The starting design is a 68-residue minibinder with this sequence: MKLLDILKFKIDIDSPKFQKLRKEYNKAQMEAQREFYKNGGKPDSPNVKKFRAKYKKVKERFKKYLEQ

Its target is a nitroreductase family deazaflavin-dependent oxidoreductase from a Gammaproteobacteria bacterium, possibly a single domain of it: MSVNTQPWFIEHMALWARDPVSAHDWDTTPVGGAGICPTLLLTTRGRHSGDEKSLPLLYQPSGEGFVIVASRGGSAHHPGWYHNLQGDPACKARVGCMHYHLLARTLEGDERARWWHAMSRFWPAYTDYQARTTRQIPVVMLRITSAELIR

This is the structural model for those sequences.
Amino acid sequence: MSVNTQPWFIEHMALWARDPVSAHDWDTTPVGGAGICPTLLLTTRGRHSGDEKSLPLLYQPSGEGFVIVASRGGSAHHPGWYHNLQGDPACKARVGCMHYHLLARTLEGDERARWWHAMSRFWPAYTDYQARTTRQIPVVMLRITSAELIR
Amino acid sequence: MKLLDILKFKIDIDSPKFQKLRKEYNKAQMEAQREFYKNGGKPDSPNVKKFRAKYKKVKERFKKYLEQ
């Protein structure tokens, strides 16, 4: 069964529509997490369909914008949204009541290593995910290109 | 022009005031998250409460700036 049919995923998506502040400070306890974690609602363009696809992701803020991790729980293949960003790096994200237009880049070398460690401090499960797969889990910087407040 | 476009307010992301307030917001968020995980996910500890309260105040200040 795909993640898109899980009750917690459906409820989190619905929460983004009705109360984006609470959706941002997401309570991960129902899914086995340790408490409140910041999330963003990422929107990418499907590389095959052209349709917009959205999902919530854990993130850490950066000077340029936001950092996200294409872990997919340590599965053998990159998540679909990462493939979408490889096809079109222009994307959008909601962060609370803010709507950002962003440009994605995959981090490499020392920059990737620094952000991987920073992300793993806040979500230690990333280390376990990396141990489950031989692919190097991508770390993605989302650079803010424009921003709007949605009231 | 759509109705939704009228309800959106473009933010000058290059302004020093936006950049300063966003930096303060980011710092408060990271501090609250770090303190929470350092204390084993215990929301009731005095330090977790302290940093969450600071984060809440910084969020409200940022929101007021964005809304003018």

All structures and binding effects described here are computed, not measured.

The binder lays a short strand along the target's C-terminal strand, with F9 and I11 making backbone hydrogen bonds to target L149 and A147. Its first helix runs from R22, at the target's S62–G65 loop, through Q29 and Q33, beside target P38, to Y37 on target F122. From the second helix, Y55 and K59 engage target D25, while L66 rests against target M98 and L149. Each design below mutates the incumbent, the best design so far, and is compared with it.

## Design 1: positions 22, 30 and 55

What does R22->L/M30->L/Y55->F do? The modelled interface deteriorates sharply. Binder R22 hydrogen-bonds to the backbone of target S62, G63 and G65, M30 touches target P61, and Y55 bonds to target D25. The replacement side chains cannot form hydrogen bonds, a plausible cost, but the mutant has no reliable placement from which to read new contacts.

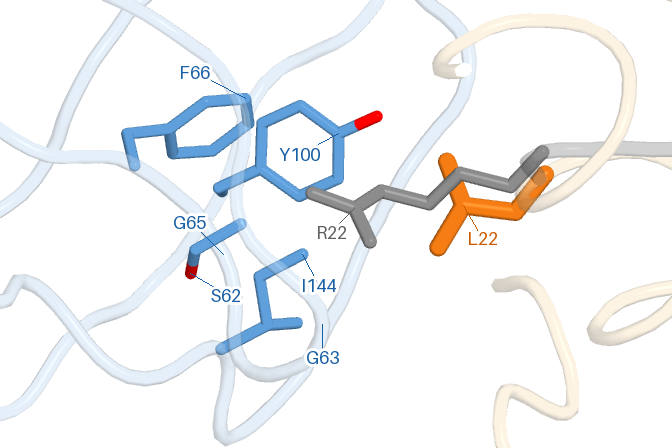
R22->L near target S62, G63 and G65, with the old side chain gray, the new one orange and target residues blue. Dashes in these pictures mark polar contacts in a single prediction; the text counts only contacts that most of the models share.

## Design 2: positions 9, 29 and 59

How does F9->P/Q29->R/K59->L fare? It is a much poorer predicted binder. Proline has no amide hydrogen, and position 9 loses its backbone bond to target L149. L59 gives up the salt bridge to target D25. R29 keeps a bond to target Y59 and adds one to H24, but leaves P38. Any of these losses could contribute.

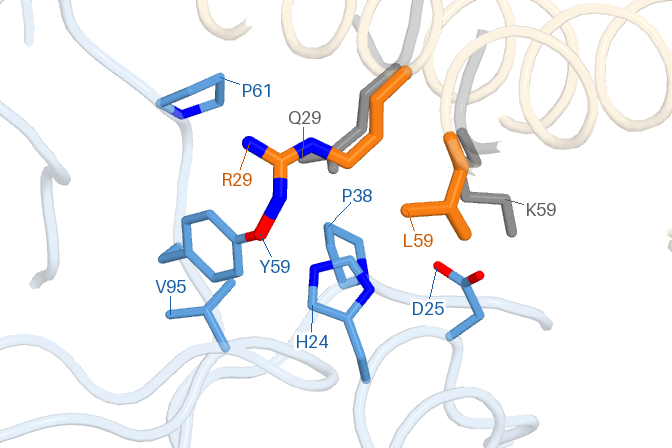
Q29->R and K59->L with target H24, D25, P38 and Y59.

## Design 3: positions 9, 11 and 26

What follows from F9->P/I11->F/N26->S? The modelled interaction gets far weaker. F11 preserves the backbone bond to target A147 and also reaches M98, while S26 stays on target P61. Proline again removes the bond to target L149, making disrupted strand pairing the leading suspect.

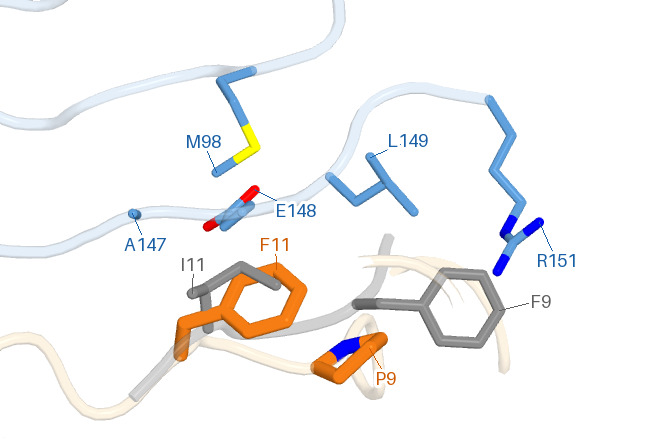
I11->F and F9->P beside target M98, A147 and L149.

## Design 4: positions 22 and 36

What is the effect of R22->L/F36->Y? The pair is predicted to be deleterious. L22 loses arginine's bonds to the target loop and only grazes target Y100, perhaps being too short to offer anything in exchange. Y36 shifts from target A34 toward I36, and binder Y37 comes off target F122.

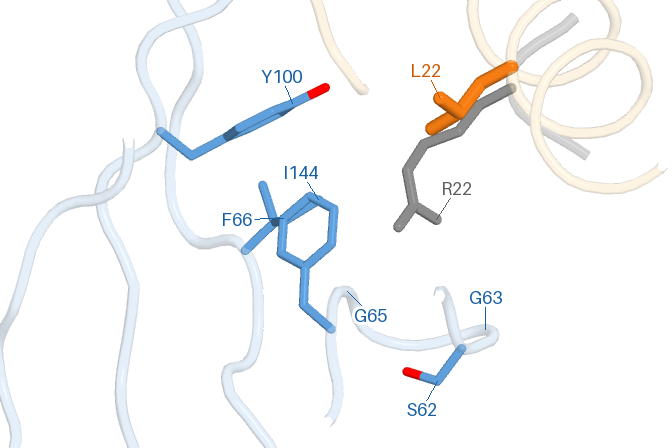
R22->L with target S62, G63, G65 and Y100.

## Design 5: positions 36, 37 and 59

Where does F36->L/Y37->F/K59->R lead? The modelled interface improves, and this design becomes the incumbent. L36 lies against target G35 and I36, and F37 against target F122 and P124, a nonpolar patch that may suit a ring without a hydroxyl. R59 keeps the salt bridge to target D25, now joined by one from binder R52. No single mutation can be credited.

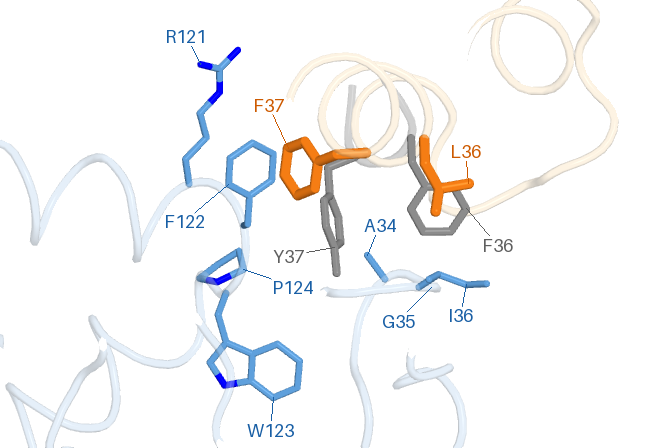
Y37->F and F36->L among target G35, I36, F122 and P124.

## Design 6: positions 7 and 9

What happens with L7->G/F9->K? This is a better predicted binder, and both mutations are carried forward. Whereas L7 only brushes the target, G7 forms a backbone hydrogen bond with target R151. K9 gives up phenylalanine's contact with R151 but retains the backbone bond to target L149. Longer strand pairing may explain the gain, though either mutation could enable it.

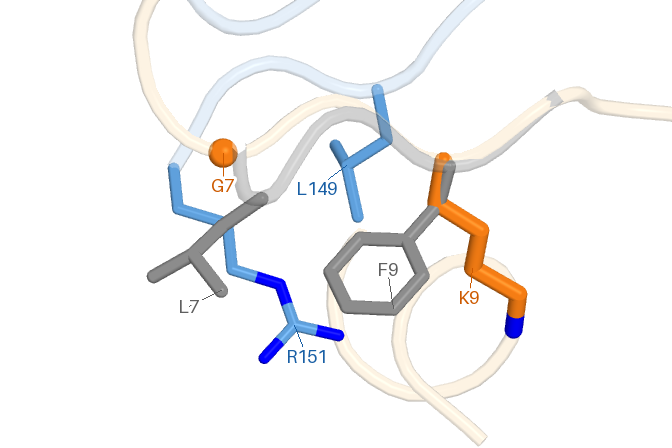
F9->K and L7->G beside target L149 and R151.

## Design 7: positions 2, 9 and 26

How does K2->E/K9->R/N26->T compare? The modelled interaction gets weaker. The mutated residues' contacts do not explain why: position 2 stays free, R9 still pairs with target L149, and T26 still meets target P61. The cost may be indirect, since binder K8 and Q29 lose their packing against target E148 and P38, respectively.

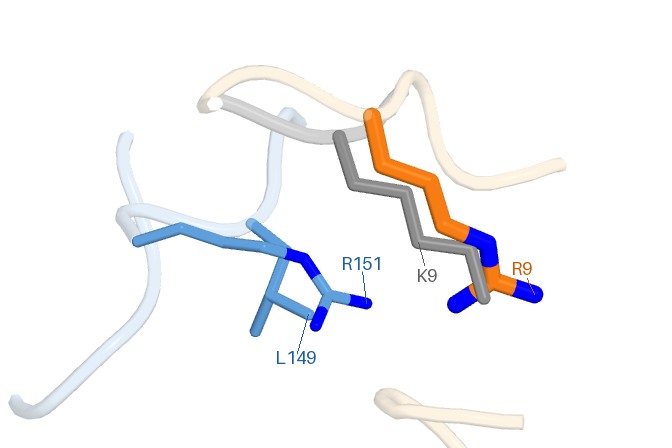
K9->R beside target L149 and R151.

## Design 8: positions 25 and 37

What comes of Y25->M/F37->K? The pair is predicted to be neutral, so the incumbent stays. Position 25 contributes little contact before or after. K37 leaves target A34 and P124 but lies along F122 and hydrogen-bonds to its backbone. That bond may help offset the lost packing and the release of binder Y55 from target D25.

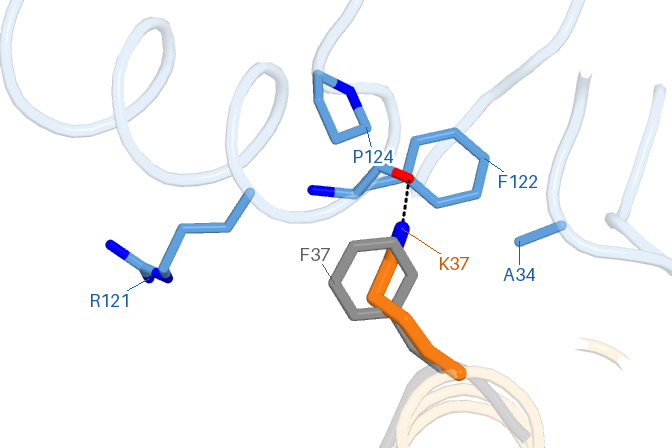
F37->K with target A34, F122 and P124.

## Design 9: positions 26, 33 and 66

What does N26->I/Q33->F/L66->F bring? The modelled interface deteriorates. I26 remains on target P61, but F33 trades glutamine's bond to target Q60 and contact with F122 for packing against target I36 and C37. F66 loses leucine's seat on target M98 and L149. Larger nonpolar side chains apparently need not fit more closely.

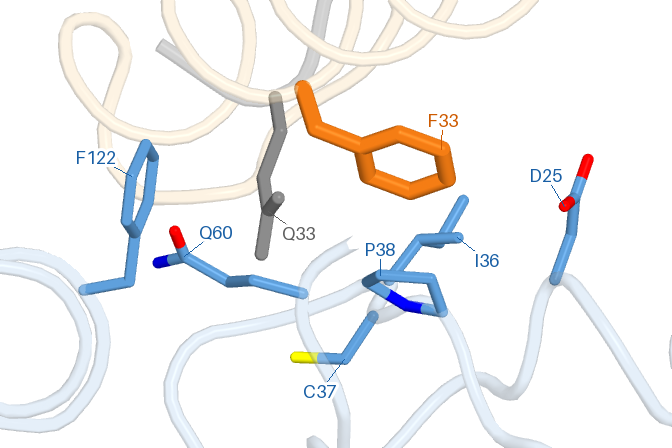
Q33->F among target I36, C37, P38, Q60 and F122.

## Design 10: positions 8 and 14

How does K8->R/D14->N turn out? Predicted binding is essentially unchanged, and neither mutation is kept. R8 maintains the salt bridge to target E148 and adds a hydrogen bond to target H99, while position 14 remains off the interface. Either positive side chain seems adequate at position 8.

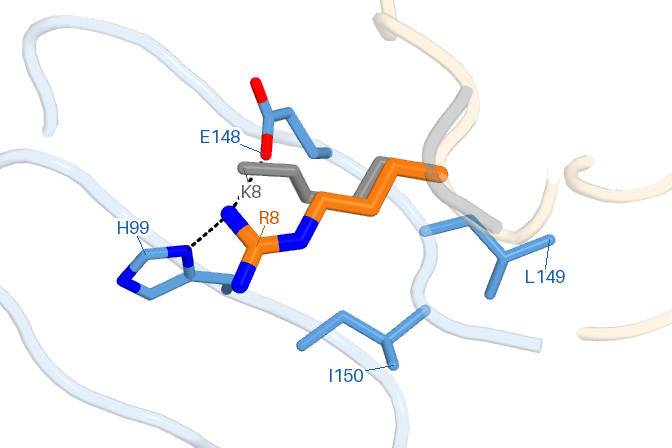
K8->R near target H99 and E148.

## Design 11: positions 33, 63 and 66

What results from Q33->I/K63->L/L66->Y? It is a poorer predicted binder. I33 still touches target P38 and F122 but cannot hydrogen-bond to Q60, and Y66 leaves target M98 and scarcely reaches L149. New packing by L63 on target C97 and M98 apparently fails to compensate. As in design 9, positions 33 and 66 change together, so their effects cannot be separated.

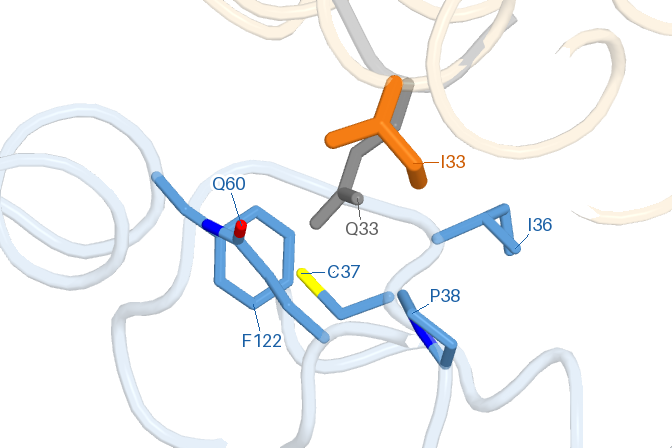
Q33->I with target P38, Q60 and F122.

## Design 12: positions 6, 22 and 63

What does I6->N/R22->W/K63->Y do? The modelled interaction holds about level, leaving the incumbent in place. W22 exchanges arginine's loop bonds for a bond to target Y100 and packing on target G65, F66 and I144. Unlike leucine, tryptophan seems large enough to find another hold. Y63 gains a bond to the backbone of target C97, while N6 makes no lasting contact and binder G7 loses its bond to target R151.

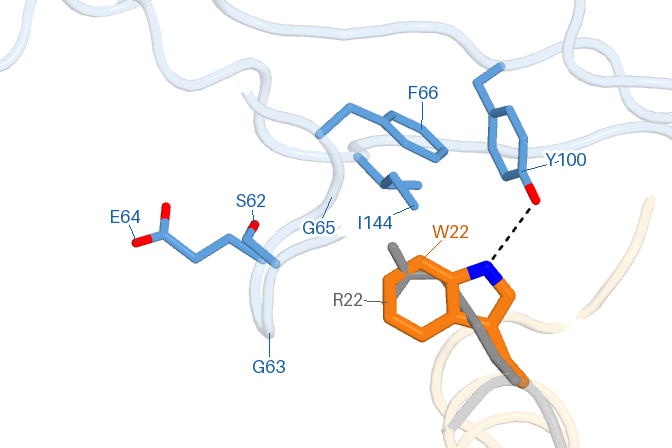
R22->W among target G65, F66, Y100 and I144.

## Design 13: positions 8, 22 and 63

And what of K8->R/R22->W/K63->Y? This combination is also predicted to be neutral and is not adopted. W22 and Y63 repeat their contacts from design 12, and R8 keeps the salt bridge to target E148. Binder G7 retains its bond this time, so its loss is unlikely to be hiding a large benefit in design 12.

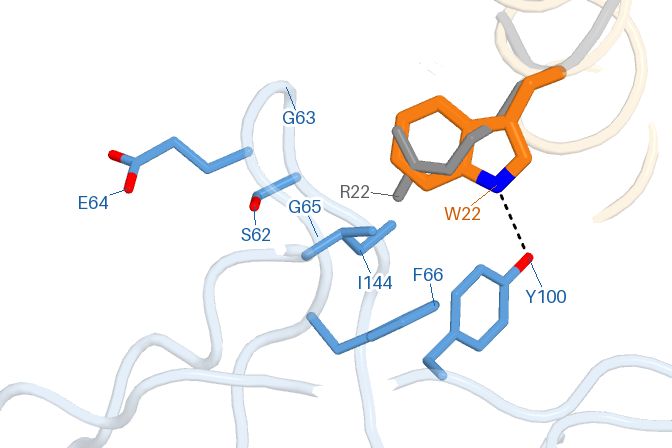
R22->W near target S62, G65, F66 and Y100.

## Design 14: positions 8, 33 and 36

How does K8->G/Q33->A/L36->A fare? The modelled interface deteriorates greatly. G8 forfeits the salt bridge to target E148, A33 the bond to target Q60, and A36 the close fit against target G35 and I36. Binder G7 also comes unpaired from target R151. Trimming these side chains probably loosens several regions at once.

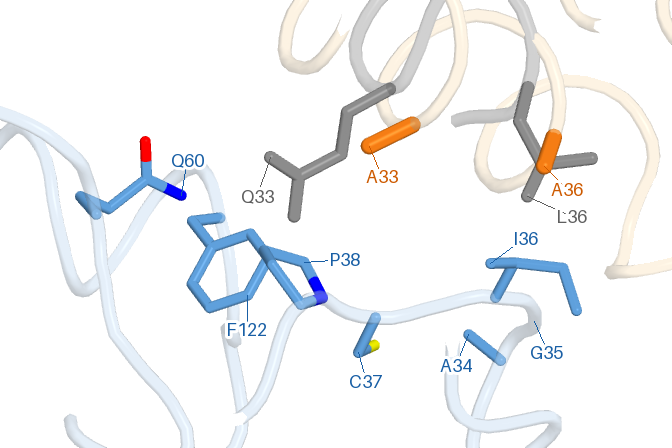
Q33->A and L36->A with target G35, I36, P38 and Q60.

## Design 15: positions 4 and 29

What is the effect of L4->D/Q29->N? It is predicted to be strongly deleterious. Position 4 has no stable contact in either form, which points toward position 29. Asparagine is one methylene shorter than glutamine, and N29 loses the bond to target Y59 and most contact with P38. Binder Q33 also loses its bond to target Q60, suggesting that these glutamines depend on precise reach.

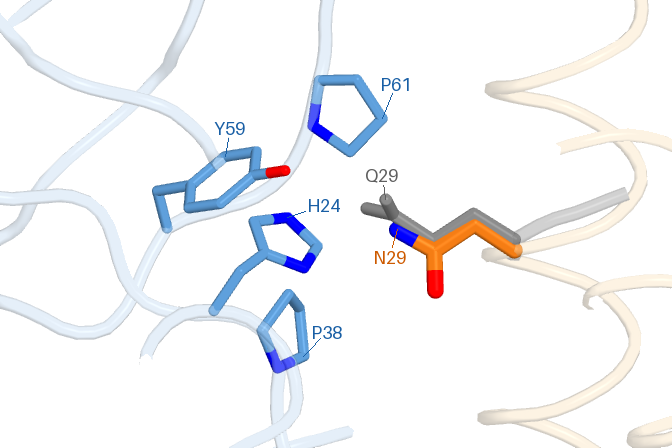
Q29->N near target H24, P38 and Y59.

## Design 16: positions 3, 7 and 35

What follows from L3->Y/G7->K/E35->Q? The modelled interaction is about as strong as before, and the incumbent stands. Positions 3 and 35 remain unengaged. K7 makes the same backbone bond to target R151 as G7, so that pairing does not require glycine.

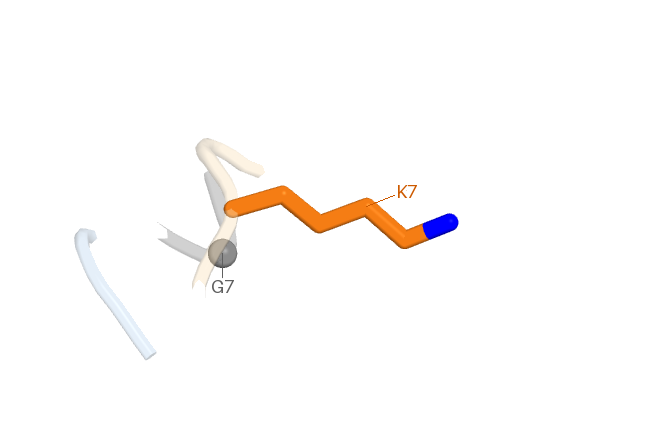
G7->K, with no target residue near enough to be drawn.

## Design 17: positions 3 and 63

How does L3->F/K63->Y compare? It is a comparable predicted binder and is not carried forward. Position 3 stays clear of the target. Where K63 has no steady partner, Y63 bonds to the backbone of target C97 and touches L149. Once again, these added contacts bring no evident gain.

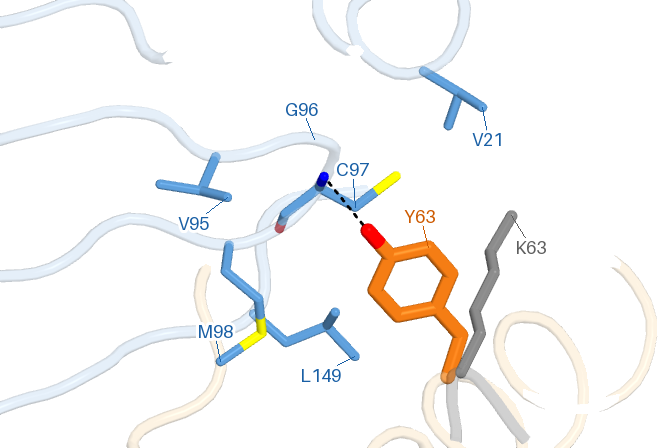
K63->Y beside target C97, M98 and L149.

## Design 18: positions 33, 37 and 41

What happens with Q33->F/F37->E/G41->S? The modelled interaction gets weaker. F33 lacks the bond to target Q60, and binder Q29 slips off target P38, as in designs 9 and 11. E37 only skims target F122 and P124, plausibly because a carboxylate suits that nonpolar surface poorly. A new bond from S41 to the backbone of target A34 appears insufficient to compensate.

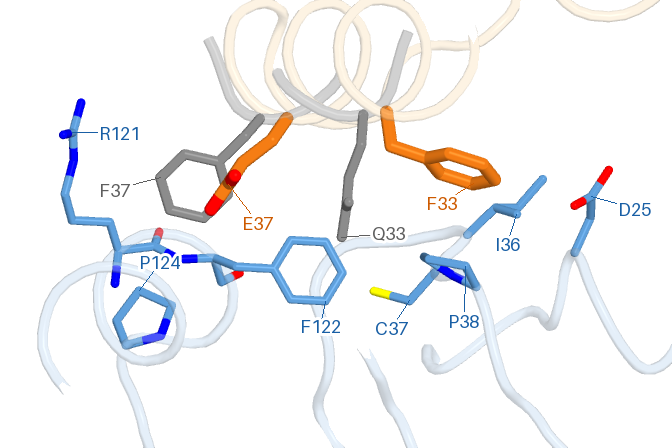
Q33->F and F37->E with target I36, P38, F122 and P124.

## The resulting binder and what the target wants

The best predicted binder overall is design 6, which carries L7->G/F9->K/F36->L/Y37->F/K59->R relative to the start and has a confidently modelled interface.

Its sequence is: MKLLDIGKKKIDIDSPKFQKLRKEYNKAQMEAQRELFKNGGKPDSPNVKKFRAKYKKVRERFKKYLEQ

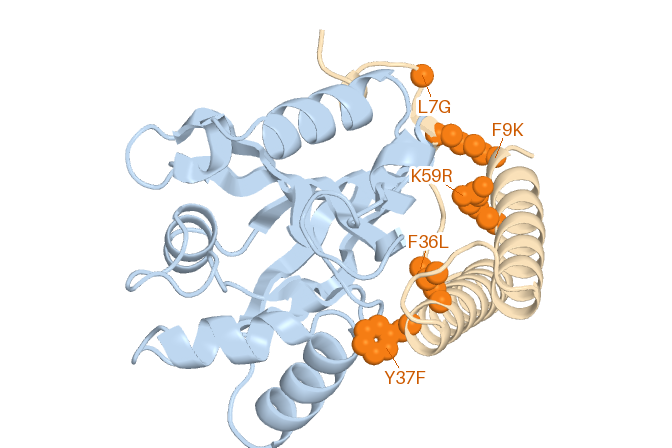
The whole final complex, with the target pale blue, the binder pale orange and side chains that differ from the start as orange spheres.

The predictions favor a binder whose backbone at positions 7, 9 and 11 pairs with target R151, L149 and A147, with lysine or arginine at position 8 facing target E148. They argue against proline at position 9.

On the first helix, they favor glutamine at positions 29 and 33, packing against target P38 and bonding to Y59 and Q60. Every design that replaces either one fares worse, although always alongside other mutations. Position 22 appears to need a large side chain able to hydrogen-bond, arginine or tryptophan rather than leucine. Leucine at 36 and phenylalanine at 37 suit the nearby nonpolar surface, and lysine is tolerated at 37, whereas alanine at 36 and glutamate at 37 occur only in poorer predicted binders.

On the second helix, the predictions favor R52, Y55 and R59 around target D25, and leucine over an aromatic ring at position 66. Extra contacts from positions 8 and 63 show no computed advantage, so preserving the strand pairing and the central glutamines comes first.